# Refining a minibinder against a bacterial VapC toxin

The target is a bacterial VapC family toxin from a type II toxin-antitoxin system.

Target sequence: MSAPSNPQGSVVIDANVLIAICSKKAGRHIKAEDRLKHYGQQGWHLYAPGVIVAETLYVLCGKYQNGLLTSSEHTTAIQTFQIYMGTINMAPSGDGALIKRAEEIRSGYGCSRSADSIYLALAEELLKSGPGELLTFDQDLQKQAAKNAPTVAIHLLT

Starting binder sequence: QDFFRRFFPPDVQELFRALLDFAEEFDDDPGDFDANLNFDFFALREFLEDRASPETAKALLFLYLVFREEIVEAFKERQAQ

Here is the predicted structure of the unmutated complex.
């Protein structure tokens, strides 16, 4: 077998990135889309844990119920979400395979950010196969990664 | 400009051309990105899922999503020849 010379790069997408893209808040969706274009130019693949589906749907429904999205904006947001999910790979062995490592990461910071640990565990797993990072708007996720999953590079959108 | 030949084989290119022609019948407003994207994206998804691995299909759909304007412009230039 010849050794691979260009390992496949990957980026794990935080739910808040998809939420920004789908809700089209001023400026934030453009920043996210520009970064995604950068990954496309590099030939990197998009990944997310399956929990992203429930998280994104919940937040978009909440924005509609609270009057932050009109009915038509919510419909468009769901269509955009379906399109983006068509471009994102799920965890290669499923979210269940990440539980042990996610719990180790979470134990370093408690329960209030427990969903973050699955994203970090996925990003760690993908680093075994090639370069990668986690894309997020959440500055606190960056701080948690530095402490409890320090091999994971975070790209923080502001 | 040969980006499309590297990433999109001829049968996918013909599908893009057909999808663009179909979308133009429904949209006199060239800025209606969401409507055109839906028609193009789900038909392309079906085509690729029948012909490629899930990972390959998602990668090609991702490239289509982020480079859609470049793809559309390249096909319009070819149609004008």
């Amino acid at each position: 077998m010849s050794a691979p010379s260009n390992p496949q790069g990957s980026v794990v997408i935080d739910a808040n990135v998809l939420i920004a893209i789908c809700s089209k808040k001023a400026g934030r969706h453009i920043k996210a889309e520009d970064r995604l274009k950068h990954y496309g130019q590099q030939g990197w693949h998009l990944y997310a844990p399956g929990v992203i589906v429930a998280e994104t749907l919940y937040v978009l429904c909440g924005k509609y119920q609270n009057g932050l999205l009109t009915s038509s904006e919510h419909t468009t947001a769901i269509q955009t979400f379906q399109i983006y999910m068509g471009t994102i790979n799920m965890a290669p062995s499923g979210d269940g395979a990440l539980i042990k490592r996610a719990e180790e990461i979470r134990s370093g910071y408690g329960c209030s950010r427990s969903a973050d640990s699955i994203y970090l565990a996925l990003a760690e797993e993908l680093l075994k196969s090639g370069p990668g990072e986690l894309l997020t708007f959440d500055q606190d996720l960056q701080k948690q990664a530095a402490k409890n999953a320090p091999t994971v590079a975070i790209h923080l959108l502001t | 400009q040969d980006f499309f030949r590297r990433f999109f084989p001829p049968d996918v290119q013909e599908l893009f051309r057909a999808l663009l022609d179909f979308a133009e019948e429904f949209d006199d407003d060239p800025g209606d990105f969401d409507a055109n994207l839906n028609f193009d994206f789900f038909a392309l998804r079906e085509f690729l899922e029948d012909r490629a691995s899930p990972e390959t299909a998602k990668a090609l759909l991702f490239l289509y999503l982020v480079f859609r304007e470049e793809i559309v412009e390249a096909f319009k230039e070819r149609q004008a020849q």

Every structure and binding outcome described here is a computational prediction rather than a measurement.

Candidate 1. F62R + L63Q + F67Q is predicted to be strongly deleterious. In the starting design, all three positions on binder helix 4 face the target helix around Gly40, with binder Phe62 lying against target Leu36, Tyr39, Gly40, Leu46 and Thr87. The candidate has no reliable binding pose. Making this nonpolar face polar probably removes a source of burial, and the starting design stays.

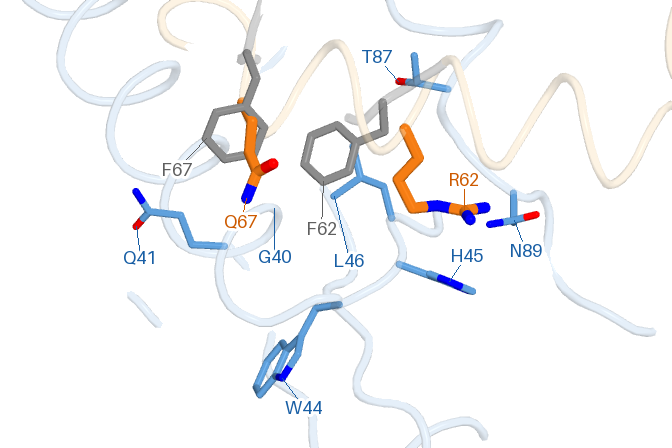
F62R and F67Q overlaid on the earlier design's pose near target Gly40, Gln41, Leu46 and Thr87, with old side chains gray, new ones orange and target residues blue. Dashes in these pictures mark polar contacts in a single prediction; only those that persist from model to model count as bonds in the text.

Candidate 2. F7G + D11R + N38D outperforms the starting design in silico. On binder helix 1, Arg11 donates a hydrogen bond to target His45, whereas the shorter aspartate had no stable partner. Binder Gly7 and Asp38 make no lasting contact. The arginine's reach may explain the gain, though the edits are not separated. All three are carried forward.

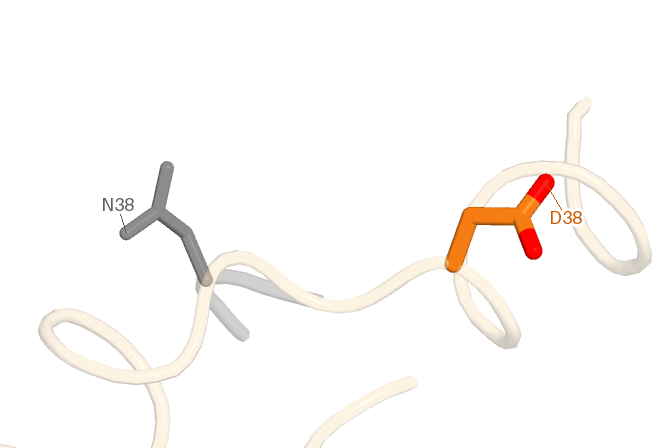
N38D, with the old binder overlaid on the new pose and no target residue near enough to draw.

Candidate 3. Predicted affinity is higher with P9T + A23M + A59F. Binder Ala59 touched only target His45, while Phe59 also covers Gly40, Gly43 and Trp44. Glycines leave backbone exposed, which suits a flat ring. Binder Thr9 hydrogen-bonds to target Gln8 and makes a backbone hydrogen bond with Gln41, which the proline only rested against. Binder Met23 has no steady contact, and the salt bridge from binder Glu70 to target Lys37 disappears. This becomes the best design so far.

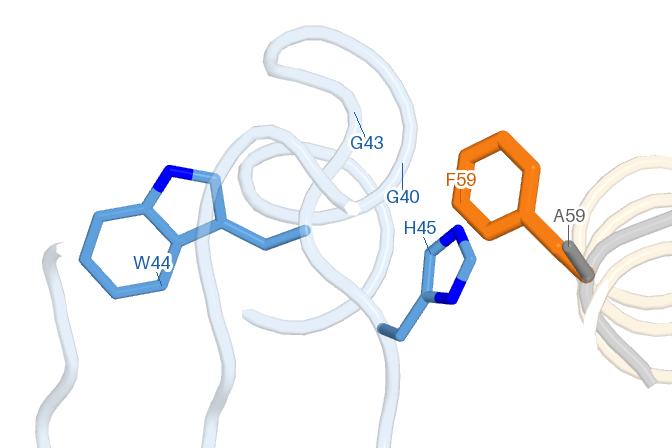
A59F with target Gly40, Gly43, Trp44 and His45.

Candidate 4. S53W + F59G + F62K underperforms the best design so far by a wide margin in silico and is dropped. Binder Ser53 had no regular target contact, but the other edits remove neighboring rings from helix 4, and no dependable pose remains. Glycine offers nothing to bury, and a charged lysine is probably ill suited to the site beside target Leu36 and Leu46.

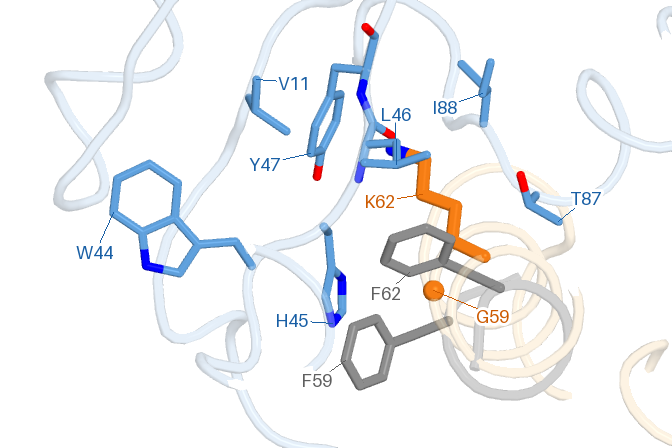
F62K and F59G overlaid on the earlier design's pose near target Trp44, His45, Leu46 and Thr87.

Candidate 5. E55M + F62Y + F67G is predicted to be deleterious and is not kept. Binder Tyr62 retains the phenylalanine's partners and adds hydrogen bonds to the backbone of target Leu36 and Gly40, while Met55 settles against target His45. Binder Gly67, however, gives up target Lys37 and Gly40. The new bonds may not repay the lost ring and the cost of burying a hydroxyl.

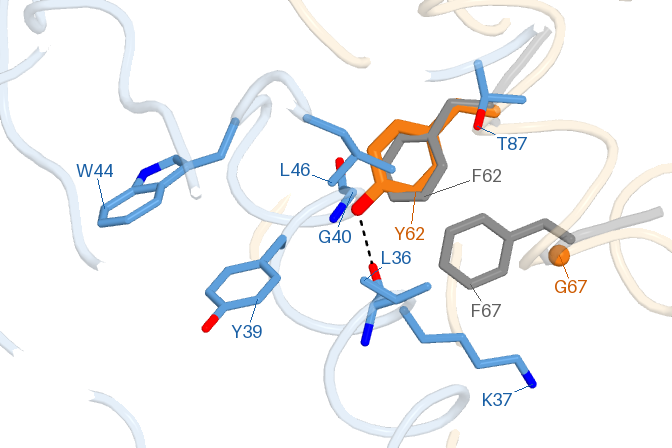
F62Y and F67G with target Leu36, Lys37, Gly40 and Leu46.

Candidate 6. Predicted affinity is lower for D38E + T56K + L63V, so the best design so far stands. Binder Asp38 now leans on target Ile83, which glutamate only grazes, and Lys56 loses the threonine's faint contact with target Pro4. Both the shorter Val63 and Phe59 of the binder lose their hold on target Gly40, suggesting that cover of this glycine matters.

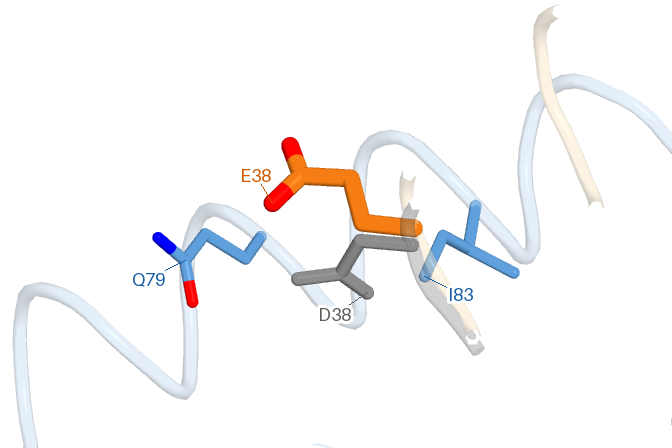
D38E with target Gln79 and Ile83.

Candidate 7. F8W + R45M + K58Y is predicted to be highly deleterious and is discarded. Binder Trp8 still meets target Gln41, and Met45 skims target Gly86 as the arginine did. Binder Tyr58 trades the lysine's contact with target Ile88 for one with Gly86. Such small contact changes do not explain so large a loss.

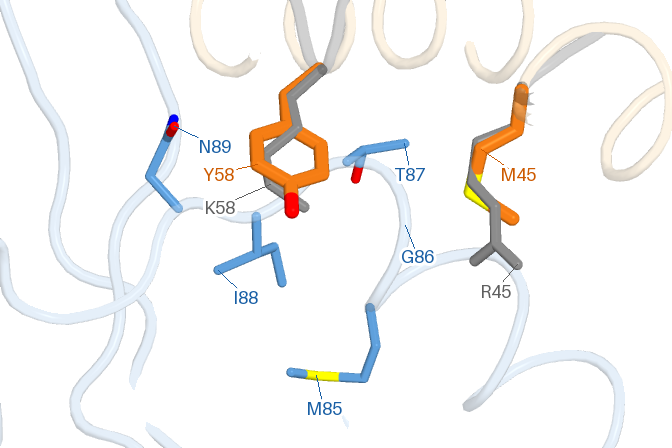
K58Y and R45M with target Gly86, Thr87, Ile88 and Asn89.

Candidate 8. E55Q + K58R + F62V underperforms in silico and is set aside. Binder Gln55 stays as peripheral as the glutamate, and Arg58 lets go of target Ile88. Binder Val62 keeps target Leu46 and Thr87 but no longer reaches Leu36, Tyr39 or Gly40. Valine may be too small here, and its branching also favors helices poorly.

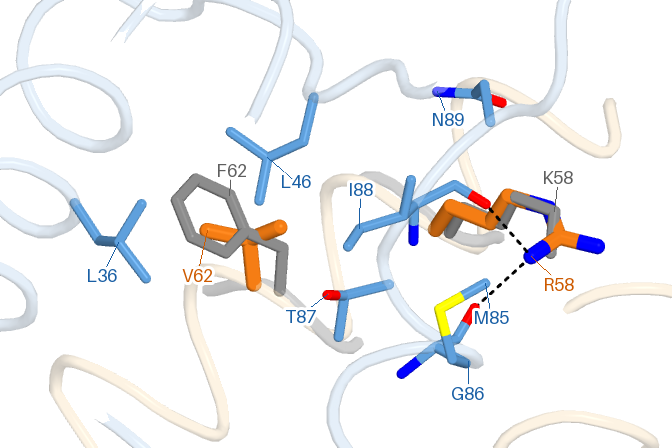
K58R and F62V with target Leu36, Leu46, Thr87 and Ile88.

Candidate 9. With R45H + F59Y + L61A, predicted affinity is much lower, and the edits are dropped. Binder His45 and Tyr59 gain hydrogen bonds to the backbone of target Gly86 and Gly40, respectively. Yet Tyr59 loses target Trp44, and binder Phe62 loses Tyr39. Binder Leu61 only brushed target Gly86 and Thr87, so shortening it may instead weaken the binder's own packing.

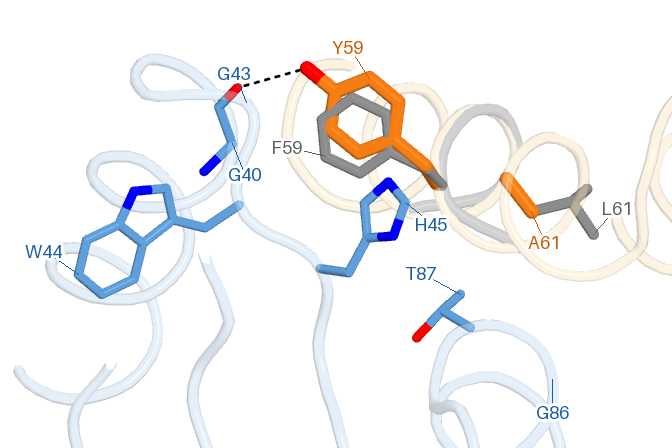
F59Y and L61A with target Gly40, Trp44, His45 and Thr87.

Candidate 10. R11V + K58Q + F59Q falls far behind the best design so far in silico and is not kept. Binder Arg11, which in that design bonds to the backbone of target Asn6 and touches Gln8, becomes a valine with no stable contact. Binder Gln58 bonds to the backbone of target Ile88. Gln59 bonds to target Gly43 and His45 but leaves Gly40 and Trp44. Exposed hydrogen bonds compete with water and may be poor compensation for a ring.

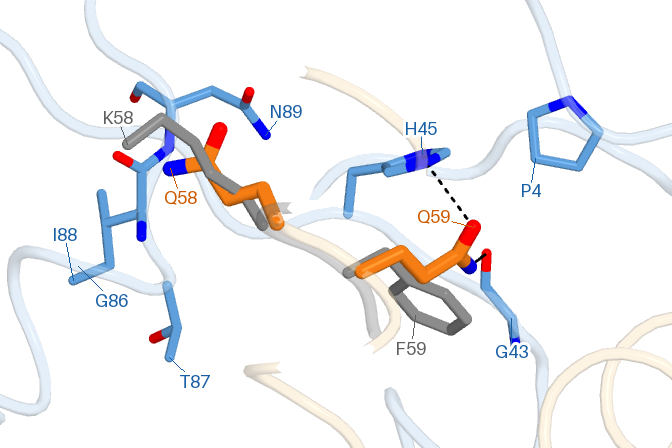
K58Q and F59Q with target Gly43, His45, Ile88 and Asn89.

Candidate 11. E14H + E55D + F62N is predicted to be deleterious, leaving the best design so far unchanged. Binder position 14 stays clear of the target, and Asp55 makes firmer contact with target His45. Binder Asn62, like the earlier valine, holds only target Leu46 and Thr87. Its polar amide is probably a poor match for this largely nonpolar site.

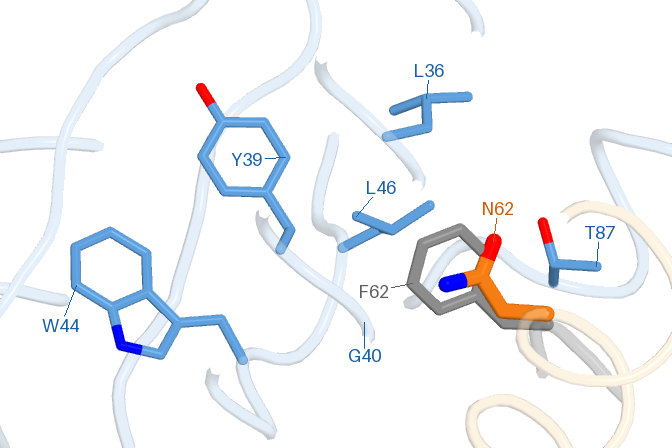
F62N with target Leu36, Tyr39, Leu46 and Thr87.

Candidate 12. Predicted affinity is lower with E55Q + K58R + F59N, which is also set aside. Each new binder residue forms hydrogen bonds: Gln55 to target Tyr47, Arg58 to the backbone of Ile88, and Asn59 to His45 and Asn89. Asn59 nevertheless abandons target Gly40, Gly43 and Trp44. Again, broad cover seems to count for more than added polar bonds.

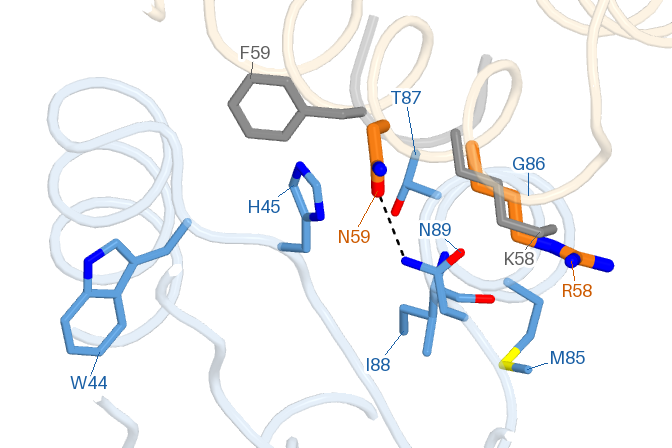
K58R and F59N with target Trp44, His45, Ile88 and Asn89.

Candidate 13. D38T + K58A + L65A is predicted to be neutral and is not adopted. Binder Ala58 keeps only target Thr87, Ala65 keeps Tyr84 but loses Ile83, and Thr38 just grazes Gln79 and Ile83. The lost contacts therefore appear dispensable. Since alanine is tolerated at binder position 58, the earlier losses there are unlikely to reflect a need for lysine.

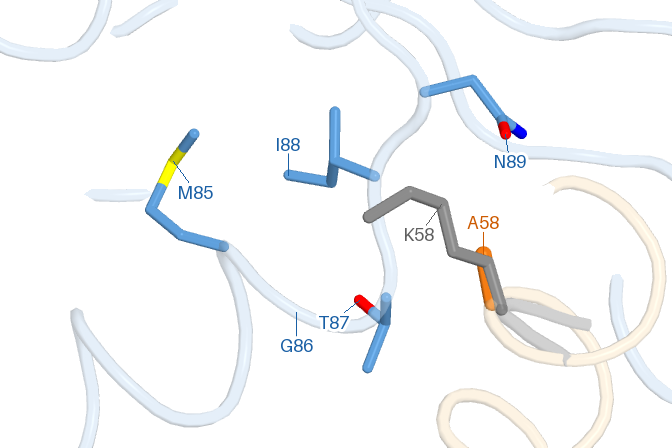
K58A with target Thr87, Ile88 and Asn89.

Candidate 14. R11I + F59M + L61K underperforms severely in silico and is discarded. Binder Ile11 still touches target Gln8 but cannot hydrogen-bond to Asn6, and Met59 keeps all the ring's partners except Gly40. Binder Lys61 bonds to the backbone of target Gly86, while Phe41 and Phe42 on binder helix 3 lose contacts with target Gln82, Gly86 and Thr87. A charge at position 61 may unsettle that helix.

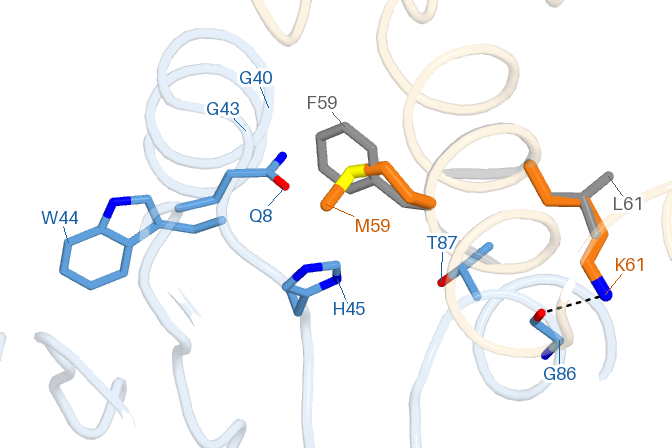
F59M and L61K with target Gly40, Trp44, His45 and Gly86.

Candidate 15. G7S + V12H + L61Q gives much lower predicted affinity and is not carried forward. Binder Ser7 moves against target Gln41, while His12 loses the valine's light contacts with target Gln8 and Gly40 through Gly43. Binder Gln61 remains marginal, but binder Phe41 again leaves target Gly86, and Phe42 leaves Gln82 and Ile83. Phe41 loses that contact with every replacement of Leu61, which suggests that the leucine supports helix 3.

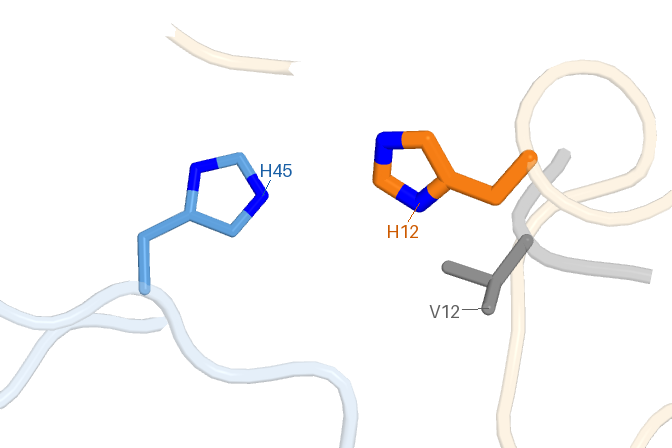
V12H near target His45, with the old binder overlaid on the new pose.

Candidate 16. Predicted affinity is essentially unchanged by R45K + F62L + V66L, and the best design so far stays. Binder Leu62 touches only target Leu46 and Thr87, but Leu66 adds Leu36 to its contact with Lys37, and Lys45 rests on target Gly86. The larger residue at binder position 66 might offset the missing ring, or leucine might suffice at 62.

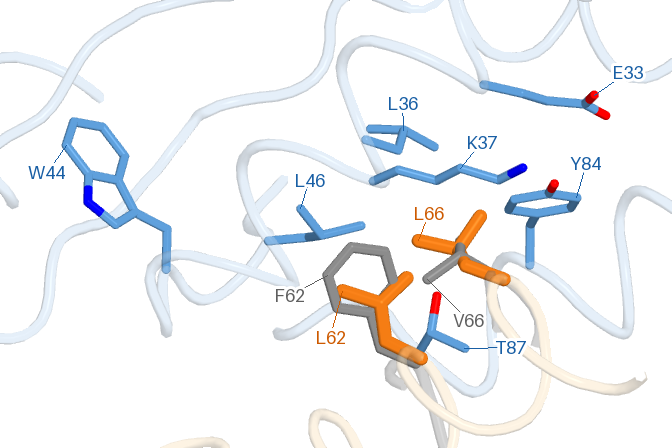
F62L and V66L with target Leu36, Lys37, Leu46 and Thr87.

Candidate 17. E14I + D38F + F62L is predicted to be neutral and is not adopted. Binder Ile14 has no steady contact, and Phe38 extends from target Ile83 to Gln79 and Gln82. Binder Leu62 is tolerated even without Leu66, although Phe38 could be compensating. Leucine has the same partners as valine and asparagine had, so contacts alone do not explain the difference. Its nonpolar bulk and preference for helices may help.

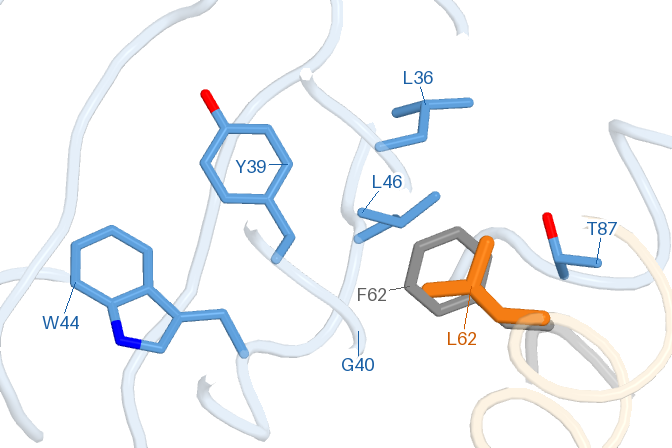
F62L with target Leu36, Tyr39, Leu46 and Thr87.

Candidate 18. F8W + V12D + E14D is predicted to be strongly deleterious and is dropped. Binder Trp8 only skims target Gln41, where the phenylalanine sat firmly, and Asp14 remains out of contact. Binder Asp12 trades the valine's light contacts for a faint one with target His45, and binder Phe59 loses target Gly40. Extra bulk in the loop or a charge at position 12 could disturb this edge of the interface.

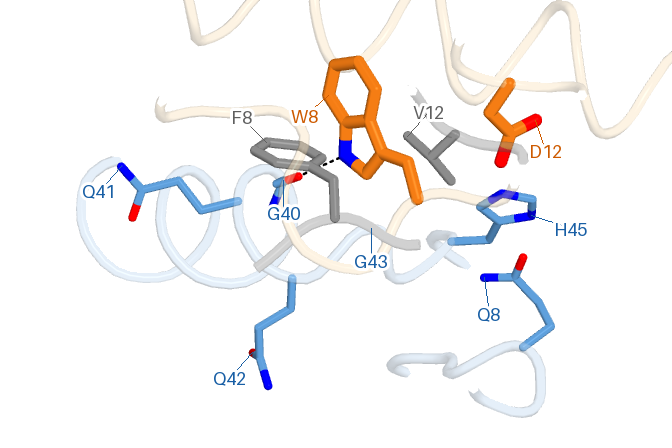
F8W and V12D near target Gln41, Gly43 and His45, with the old binder overlaid on the new pose.

The best design overall is candidate 3, which carries F7G + P9T + D11R + A23M + N38D + A59F. It far outperforms the starting design in silico, and its interface is predicted with confidence.

Final binder sequence: QDFFRRGFTPRVQELFRALLDFMEEFDDDPGDFDANLDFDFFALREFLEDRASPETAKFLLFLYLVFREEIVEAFKERQAQ

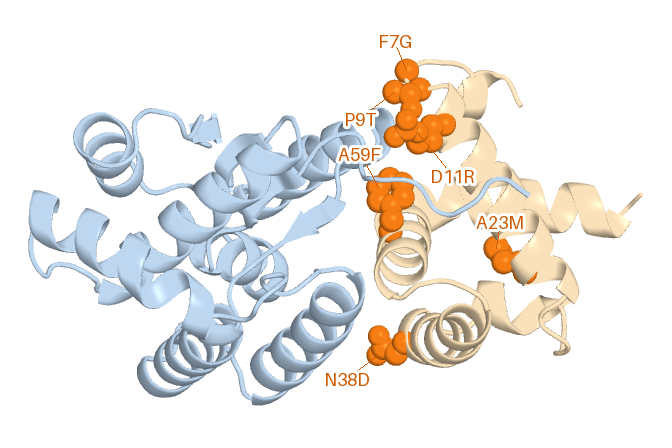
The final complex, with the target pale blue, the binder pale orange and side chains that differ from the start as orange spheres.

The predictions favor a nonpolar face on binder helix 4, with the caveat that no edit was tested alone. Position 59 does best as phenylalanine spanning target Gly40, Gly43, Trp44 and His45. Position 62 suits phenylalanine or leucine against target Leu46 and Thr87. Binder Leu63 and Phe67 complete the cover of target Gly40.

On one flank, binder Phe41 and Phe42 meet the target surface around Ile83, apparently supported by binder Leu61. On the other, the favored design has Phe8 against target Gln41, a small nonpolar Val12, and Thr9 and Arg11 hydrogen-bonding to target Gln8 and Asn6. Binder positions 38, 58 and 65 accept some substitutions without predicted gain.

The predictions disfavor charged or polar residues at binder positions 12, 59, 61 and 62, tryptophan at 8, and shorter side chains at 61, 63 and 67. Above all, they favor keeping the central nonpolar cover over trading it for extra hydrogen bonds.